Student: The target is the chemotaxis protein CheW from Haloarculaceae.

Target sequence: MSGGTATVDAPEQVLVFSLGADRFCVGIDRIDEIVEADTVSSLPGAPPLVEGVMNLRGETTTVIDPSSVLDGDSTATTRQVIIFDTDDDRKVGWLVDRVHRVEDLADPETEPVEDNQYVEGILQTDDGFVLWVAPGPVHSRLD

Starting minibinder: SRPREEALARQLERDMREFERALREGAPPRELFPFFKKVPRQKKANPGLSERLRKRFVDNLNLMLELILEAAAQ

The predicted pose of the binder on its target:
């Protein structure tokens, strides 16, 4: 689909995280919390996107490994889970190698990416390029 | 406007002091994260902020993030 729709505004602040040597970011508006990954229970037979589940305050949260759809090469012990509050009341966690920082995207200069439908654009930062990801399309893979 | 930016700057200071107090009193990470989430909502409600105030928002978010992650690792 067109990545240049008039309704796709870059979030004003993003959380930068890594999968291996690659940096990604997502808008912080949808992030509910960030927790350590030590309570994730693996699900035998789950598809590659699904890492497992965790219990947060009595509710089961599906934890995904986004490296399978973002083409990241996770090579380290996974350390953190970013919990998203989704529009359809699902709780979905992303298993990431490391959460780094918040960046301000006011008037960002983005370059389009054509070979990954989950990446909305590329941002240049002091630490290199960061791939901006929209969580909705990633979460739609769970349907 | 400048008066709204001054009021917002004072609210950022109050929020940061409240965050630091909660951290000092041993609040768990889940009770700290609402402070982190409040900042983007305040910025969104106040469009057209000066570059200096926008940087203060981001600096405060990063300090909160660092401290939340440190607390979660305990």
């Amino acid at each position: 689909m067109s990545g240049g729709t008039a309704t796709v505004d870059a979030p004003e602040q993003v959380l930068v995280f890594s999968l291996g040597a690659d940096r990604f970011c997502v808008g912080i508006d949808r992030i509910d919390e960030i927790v350590e990954a030590d309570t994730v229970s693996s699900l035998p037979g789950a598809p590659p996107l699904v890492e497992g589940v965790m219990n947060l305050r009595g509710e089961t949260t599906t934890v995904i490994d986004p490296s399978s759809v973002l083409d990241g090469d996770s090579t380290a012990t996974t350390r953190q889970v970013i919990i998203f509050d989704t529009d359809d009341d699902r709780k979905v966690g992303w298993l990431v190698d490391r959460v780094h920082r918040v960046e301000d995207l006011a008037d960002p200069e983005t370059e389009p990416v054509e070979d990954n439908q989950y990446v909305e654009g590329i941002l240049q930062t002091d630490d290199g390029f960061v791939l901006w990801v929209a969580p909705g399309p990633v979460h739609s893979r769970l349907d | 406007s400048r008066p709204r930016e001054e009021a917002l700057a004072r609210q950022l200071e109050r929020d940061m002091r409240e965050f630091e107090r909660a951290l000092r009193e041993g609040a768990p990470p889940r009770e700290l994260f609402p402070f982190f989430k409040k900042v983007p909502r305040q910025k969104k409600a106040n469009p057209g902020l000066s570059e200096r105030l926008r940087k203060r928002f981001v600096d405060n978010l990063n300090l909160m993030l660092e401290l939340i992650l440190e607390a979660a690792a305990q």

Tutor: Every structure and binding outcome here is a prediction, with no measured affinity behind it.

Student: Rate R54K: helps, hurts, or neutral?

Tutor: Neutral, by prediction. R54, in the binder's third helix, forms a salt bridge with target D104. Lysine keeps the charge but only grazes D104, which suggests that this bridge contributes little. The parent sequence, our best so far, remains the starting design.

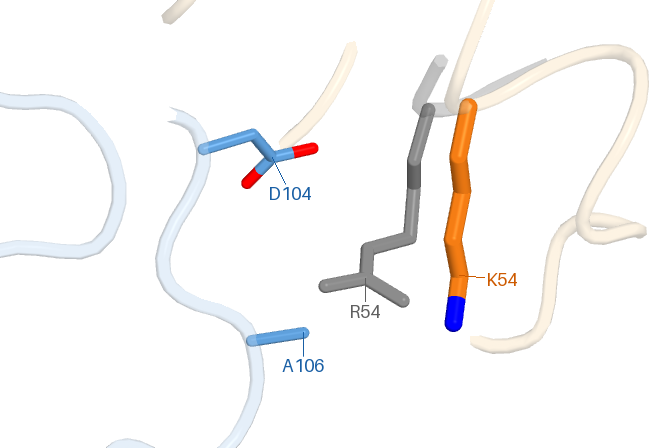
R54K near target D104 and A106, with the old side chain gray, the new one orange and target residues blue. Only one of the repeated predictions is pictured each time, with dashes for its possible hydrogen bonds; the text goes by what most predictions agree on, which may be fewer bonds.

Student: Can you tell me whether R54V/N62L/L69S/A72Q improves or worsens binding to the target?

Tutor: It worsens predicted binding greatly, and the variant cannot be placed reliably on the target. All four sites lie in the third helix. In the parent sequence, R54 pairs with target D104, N62 hydrogen-bonds to the V102 backbone, L69 rests against I34 and V99, and A72 skims E36. Removing polar bonds and hydrophobic surface together could explain the loss, but no mutation can be singled out.

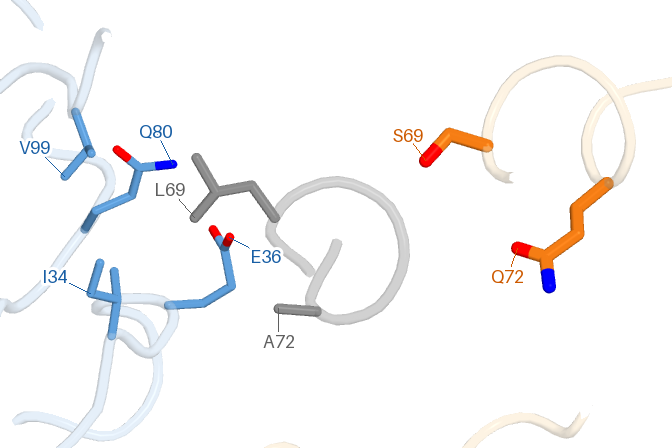
L69S and A72Q, overlaid on the earlier pose, near target I34, E36, Q80 and V99.

Student: Does F36L strengthen how the binder holds onto the target?

Tutor: Yes, the modelled binding is stronger. F36, in the second helix, touches target I28 and V102, while leucine touches only I28. The contacts alone don't explain the gain, though a smaller, more flexible hydrophobic side chain may fit this patch more easily. F36L enters the parent sequence.

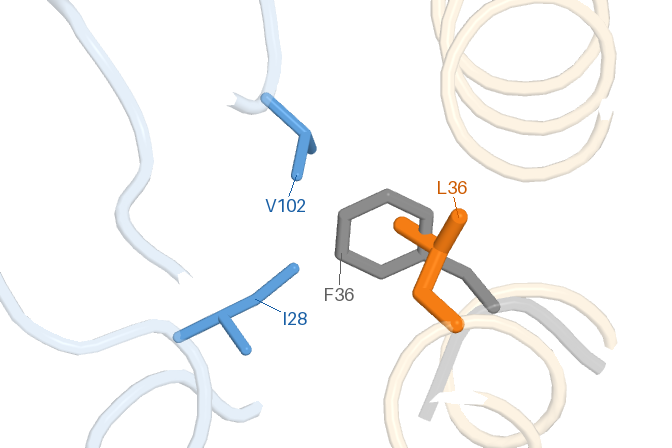
F36L beside target I28 and V102.

Student: Rate P40N: helps, hurts, or neutral?

Tutor: It helps a great deal in the predictions. P40, in the second helix, simply leans on target Q13. Asparagine hydrogen-bonds to Q13 and D29 and touches I28. Binder K43 also reaches Q13 and K44 pairs with target D29, although binder E51 comes near the like-charged D107. The new bonds may help, as may removing a proline, which lacks the backbone NH a regular helix needs. P40N is carried forward.

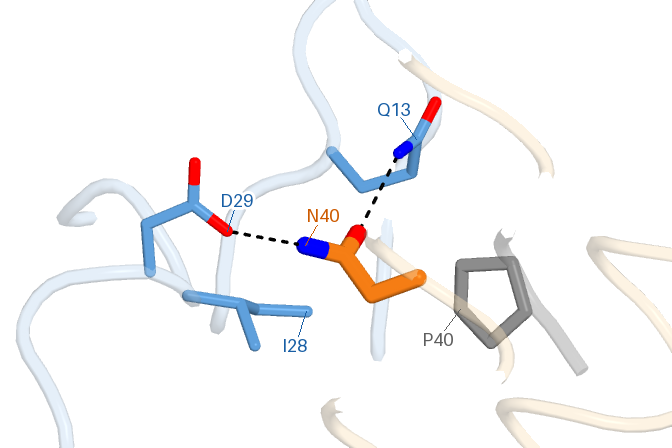
P40N among target Q13, I28 and D29.

Student: Can you tell me whether A7R/P29A/P34Q/N40A improves or worsens binding?

Tutor: It improves the computed binding. Binder position 7, in the first helix, stays off the target. In the second helix, two prolines with no lasting contacts give way to A29, which brushes target E33, I34 and V35, and Q34, which hydrogen-bonds to the target D32 backbone. A40 gives up the asparagine's side-chain bonds but bonds to Q13 through its backbone. Binder L36 shifts from target I28 to V102, and E51 leaves D107.

Asparagine is evidently dispensable here, which fits the idea that removing prolines steadies the helix, though no mutation gets individual credit. All four join the parent sequence.

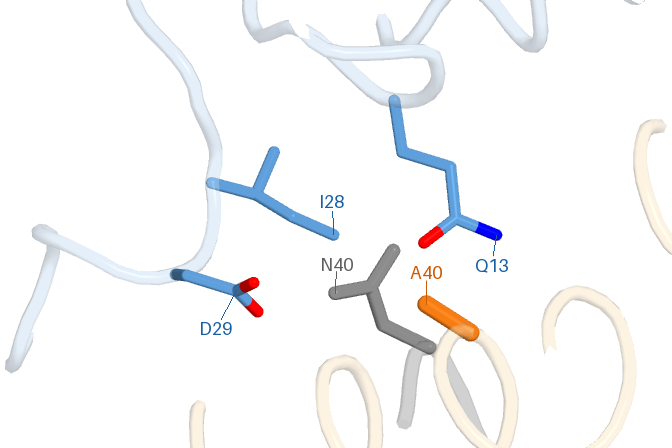
N40A with target Q13, I28 and D29.

Student: Does R30K strengthen the binder's hold?

Tutor: No, predicted binding stays roughly where it was. R30, in the second helix, lies against target E33 and R57, with its positive charge close to those of R57 and K91. Lysine leaves R57 and gains a salt bridge with D32, while staying near K91. The bridge brings no clear benefit, perhaps because water competes for it, and R30 stays.

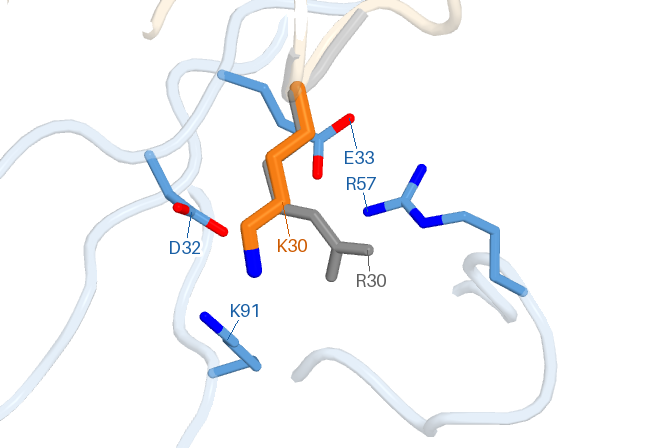
R30K near target D32, E33, R57 and K91.

Student: Rate L61H: helps, hurts, or neutral?

Tutor: It is predicted to hurt badly. L61, in the third helix, only brushes target V102. Histidine makes fuller contact there, but binder A40 loses its backbone bond to Q13. A polar, rigid ring may sit poorly beside this hydrophobic patch or disturb the binder's own helix packing. We keep leucine.

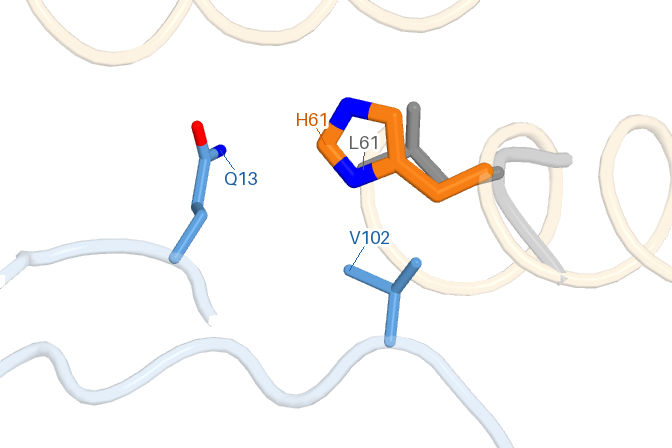
L61H beside target Q13 and V102.

Student: Can you tell me whether F33Q improves or worsens binding?

Tutor: It worsens it sharply in the model. Binder F33, in the second helix, spreads its ring across target I31, D32, E33 and I34. Glutamine touches E33 and hydrogen-bonds to the I34 backbone, covering much less. Binder Q34 loses its bond and L36 its contact with V102. New salt bridges, from binder R30 to E33 and K37 to D32 and D85, don't compensate. The broad nonpolar ring appears to be an anchor, and it stays.

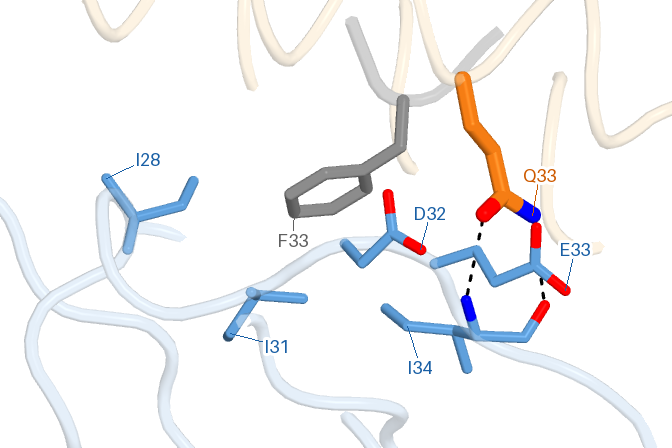
F33Q against target I28, I31, D32, E33 and I34.

Student: Does R30S strengthen the binder's hold?

Tutor: No, binding is expected to stay about level. Serine still touches target E33, but gives up both the contact with R57 and the repulsion from R57 and K91. Either these changes cancel or neither matters much. The parent sequence is unchanged.

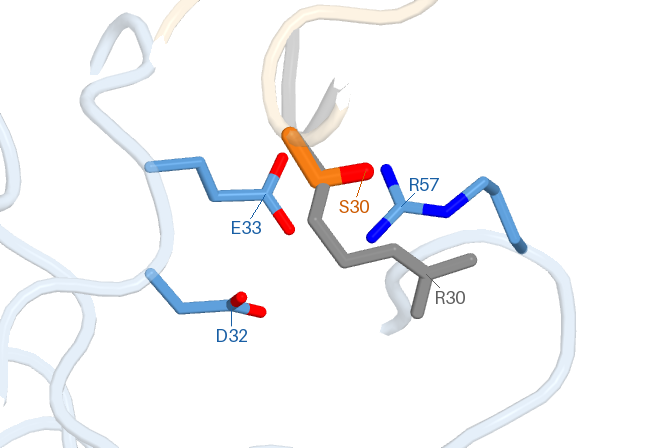
R30S near target D32, E33 and R57.

Student: Rate F33Y/R41Y/N62D/A72I: helps, hurts, or neutral?

Tutor: It hurts heavily, as computed. In the second helix, Y33 keeps the phenylalanine's contacts and adds a bond to the target I28 backbone, while Y41 loses the arginine's faint touch on Q13. In the third, D62 still bonds to the V102 backbone, and I72 sits more fully against I34, V35 and E36. However, binder L36, A40 and K43 lose their links to V102, Q13 and D104, respectively. Burying a hydroxyl or adding an acid against an acidic target could be costly, but the cause is unresolved. We keep none of them.

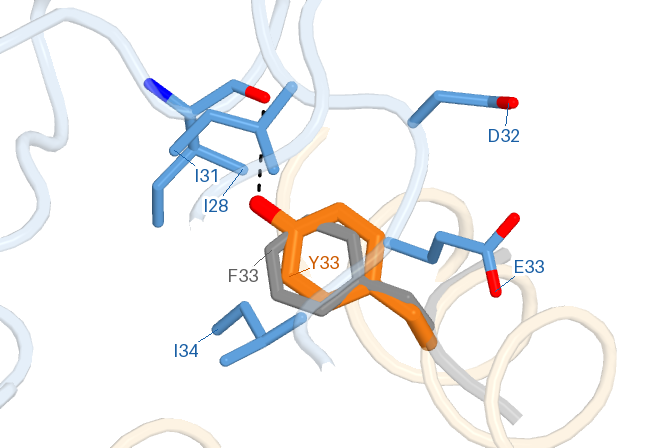
F33Y with target I28, I31, D32, E33 and I34.

Student: Can you tell me whether F33L/L36F/K38R/A40F improves or worsens binding?

Tutor: It worsens predicted binding severely, leaving no dependable bound arrangement to inspect. Within the second helix, it removes the ring at 33, reverses the earlier gain at 36, and adds bulk where A40 approaches target Q13. Binder K38 has no regular target contact to lose. Lost coverage and crowding are both plausible, and the parent sequence stands.

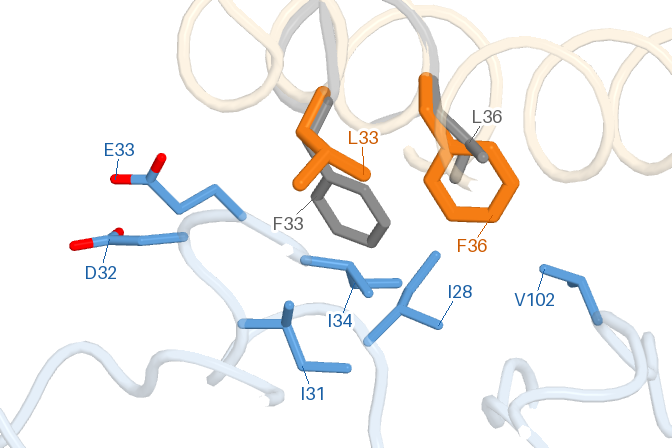
F33L and L36F, overlaid on the earlier pose, near target I28, I31 to I34 and V102.

Student: Does R30Y/K37G/A40G/L61I strengthen the binder's hold?

Tutor: No, the modelled binding gets much weaker. Y30 touches target E33 and R57 and adds a backbone bond to E33, G40 keeps the bond to Q13, and I61 meets V102. But G37 loses the lysine's hydrogen bonds to the backbone of target D29 and I31, and binder Q34, L36 and K43 lose contacts too. Those missing bonds and two helix-loosening glycines are reasonable suspects, though neither is isolated. Nothing is carried forward.

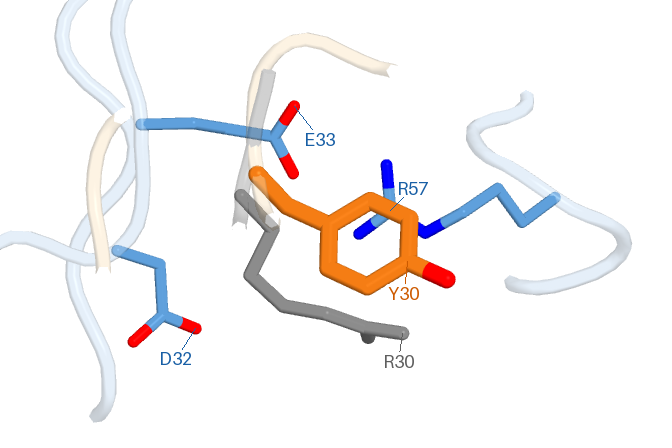
R30Y beside target D32, E33 and R57.

Student: Rate R30Y/F33N/L69F/A72K: helps, hurts, or neutral?

Tutor: The prediction is that it hurts a lot, and the binder shifts on the target. N33 behaves like the earlier glutamine, touching target E33 and bonding to the I34 backbone. Y30 touches only R57, F69 adds Q80 to the leucine's I34 and V99, and K72 meets E36. Binder K37 leaves the D29 backbone for salt bridges with D32 and D85. The resemblance to F33Q points toward the missing ring, although the other mutations may contribute. The parent sequence holds.

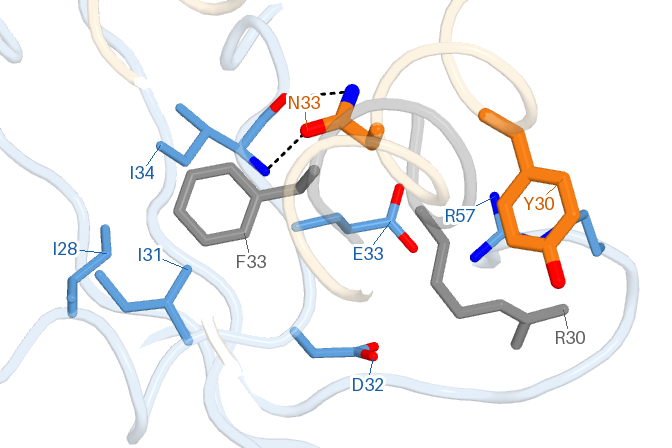
F33N and R30Y near target I28, I31 to I34 and R57.

Student: Can you tell me whether K37R improves or worsens binding?

Tutor: Neither; it looks neutral in the predictions. Arginine preserves the lysine's hydrogen bonds to the backbone of target D29 and I31, while contact with V102 passes from binder L61's neighbor L36 to L61 itself. Either long, positive side chain seems able to reach those backbone oxygens. K37 stays.

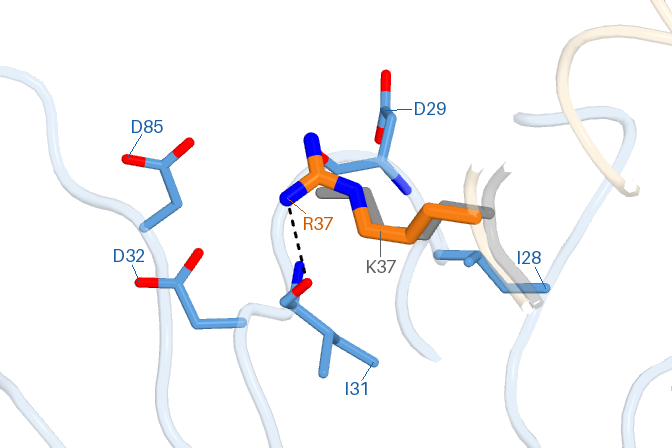
K37R among target I28, D29, I31, D32 and D85.

Student: Does R30N strengthen the binder's hold?

Tutor: No, computed binding hardly moves. Asparagine keeps the contacts with target E33 and R57 without the charge repulsion. Binder A29 settles against E33, while Q34 loses its bond to D32, so that bond seems expendable. The parent sequence keeps arginine.

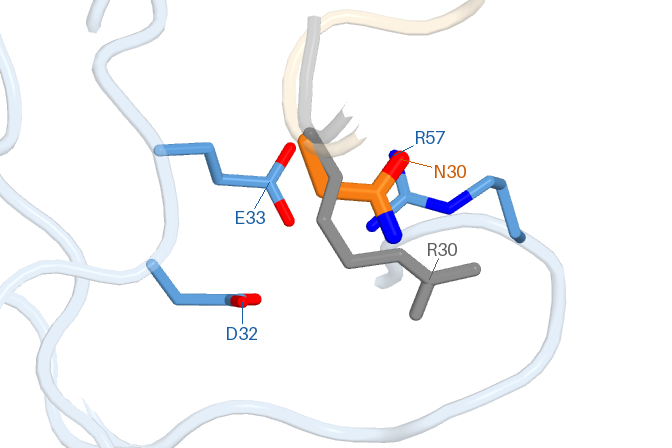
R30N near target D32, E33 and R57.

Student: Rate N62R: helps, hurts, or neutral?

Tutor: It hurts, by prediction. N62, in the third helix, rests against target V102 and hydrogen-bonds to its backbone. Arginine trades this for salt bridges with E103 and D126. Binder K43 and R54 gain bridges too, but A40 loses its bond to Q13 and L65 leaves V99. A short side chain bonding to the target's strand probably seats the helix better than these flexible charge pairs. N62 stays.

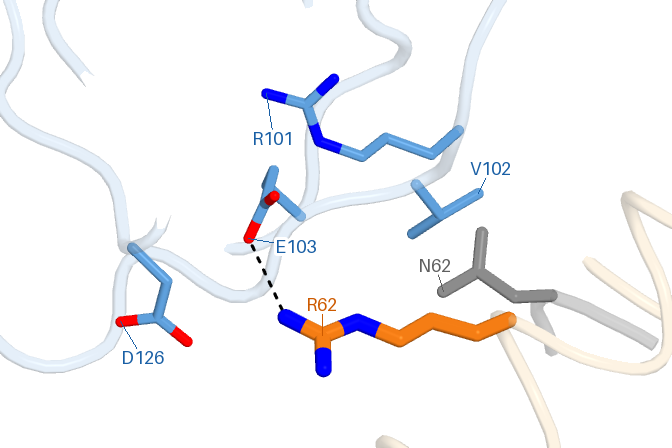
N62R with target R101, V102, E103 and D126.

Student: Can you tell me whether A29F/F33I/K37M/L61Y improves or worsens binding?

Tutor: It worsens modelled binding by a wide margin, and the binder changes position. F29 takes over the target stretch from I31 to I34, while I33 moves to I28. M37 also touches I28 but cannot make the lysine's hydrogen bonds, and Y61 lies against V102. Supplying the ring from one helical turn earlier apparently displaces the helix, though the mutations can't be judged separately. We keep the parent sequence.

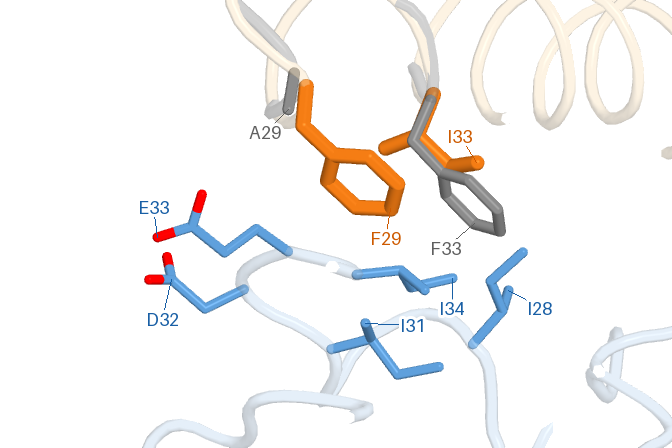
A29F and F33I, with the old binder overlaid on the new pose, near target I28 and I31 to I34.

Student: Does R30V strengthen the binder's hold?

Tutor: No, predicted binding is much the same. Valine touches target D32 as well as E33 and R57, and carries no charge to repel. Since lysine, serine and asparagine also make little difference, this position appears tolerant. R30 remains.

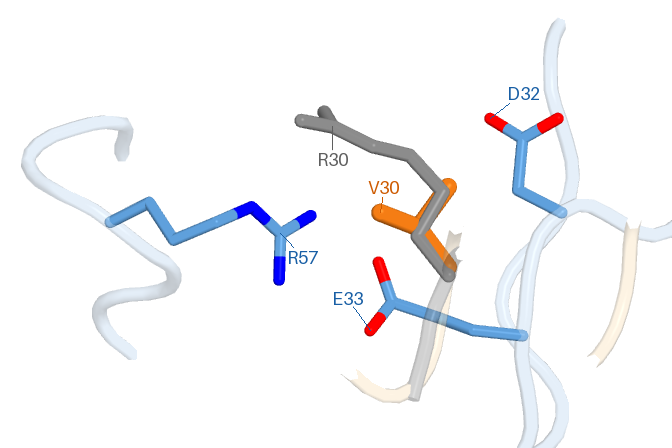
R30V beside target D32, E33 and R57.

Student: Rate P28W: helps, hurts, or neutral?

Tutor: Neutral, as modelled. Binder P28, in the loop before the second helix, has no persistent target contact. Tryptophan reaches target R57, while binder L36 loses touch with V102. An aromatic ring can stack favorably with arginine, but here it brings no net gain and isn't kept.

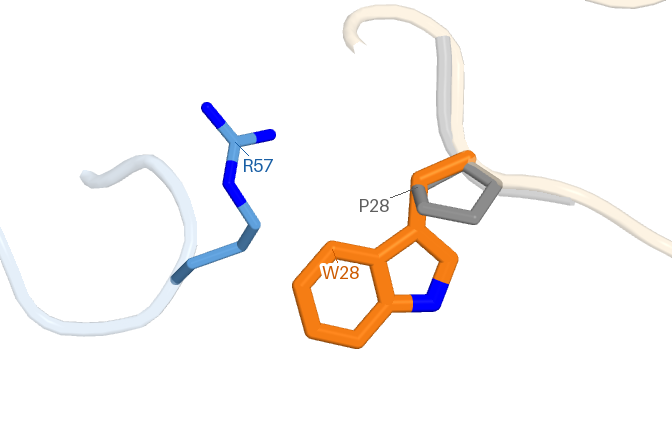
P28W next to target R57.

Student: Which design comes out best overall?

Tutor: The one carrying A7R/P29A/P34Q/F36L/P40A. Its predicted binding is far better than the starting design's, and its interface is modelled with confidence.

Final sequence: SRPREERLARQLERDMREFERALREGAPARELFQFLKKVARQKKANPGLSERLRKRFVDNLNLMLELILEAAAQ

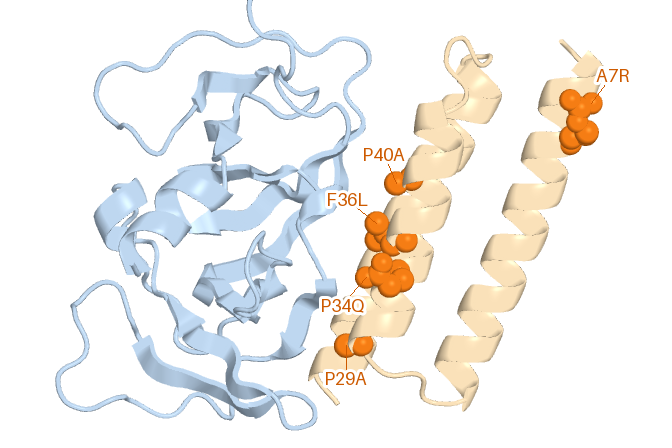
The final complex, with the target pale blue, the binder pale orange and side chains that differ from the start as orange spheres.

Student: What does this target want from a binder?

Tutor: The predictions favor two helices that combine hydrophobic contact with hydrogen bonds to the target's backbone. On the binder's second helix, they favor phenylalanine at 33 over target I31 to I34, leucine at 36 near I28 and V102, and lysine or arginine at 37 to reach the D29 and I31 backbone. Position 40, beside Q13, does well with alanine or asparagine, and the best design also drops the prolines at 29 and 34.

On the third helix, they favor leucine over histidine at 61, and asparagine over arginine at 62 for bonding to the V102 backbone. Binder L65 covers target L15, V99 and R101, L69 covers I34 and V99, and K43 and V58 meet D104, though none of these four is varied alone. Binder position 30 accepts varied side chains, and the single changes at 28 and 54 matter little.

The predictions argue against proline at 40 and a polar amide at 33, and more tentatively against glycines or extra bulk along the second helix's binding face. Above all, they disfavor giving up hydrophobic coverage or backbone hydrogen bonds in exchange for more salt bridges.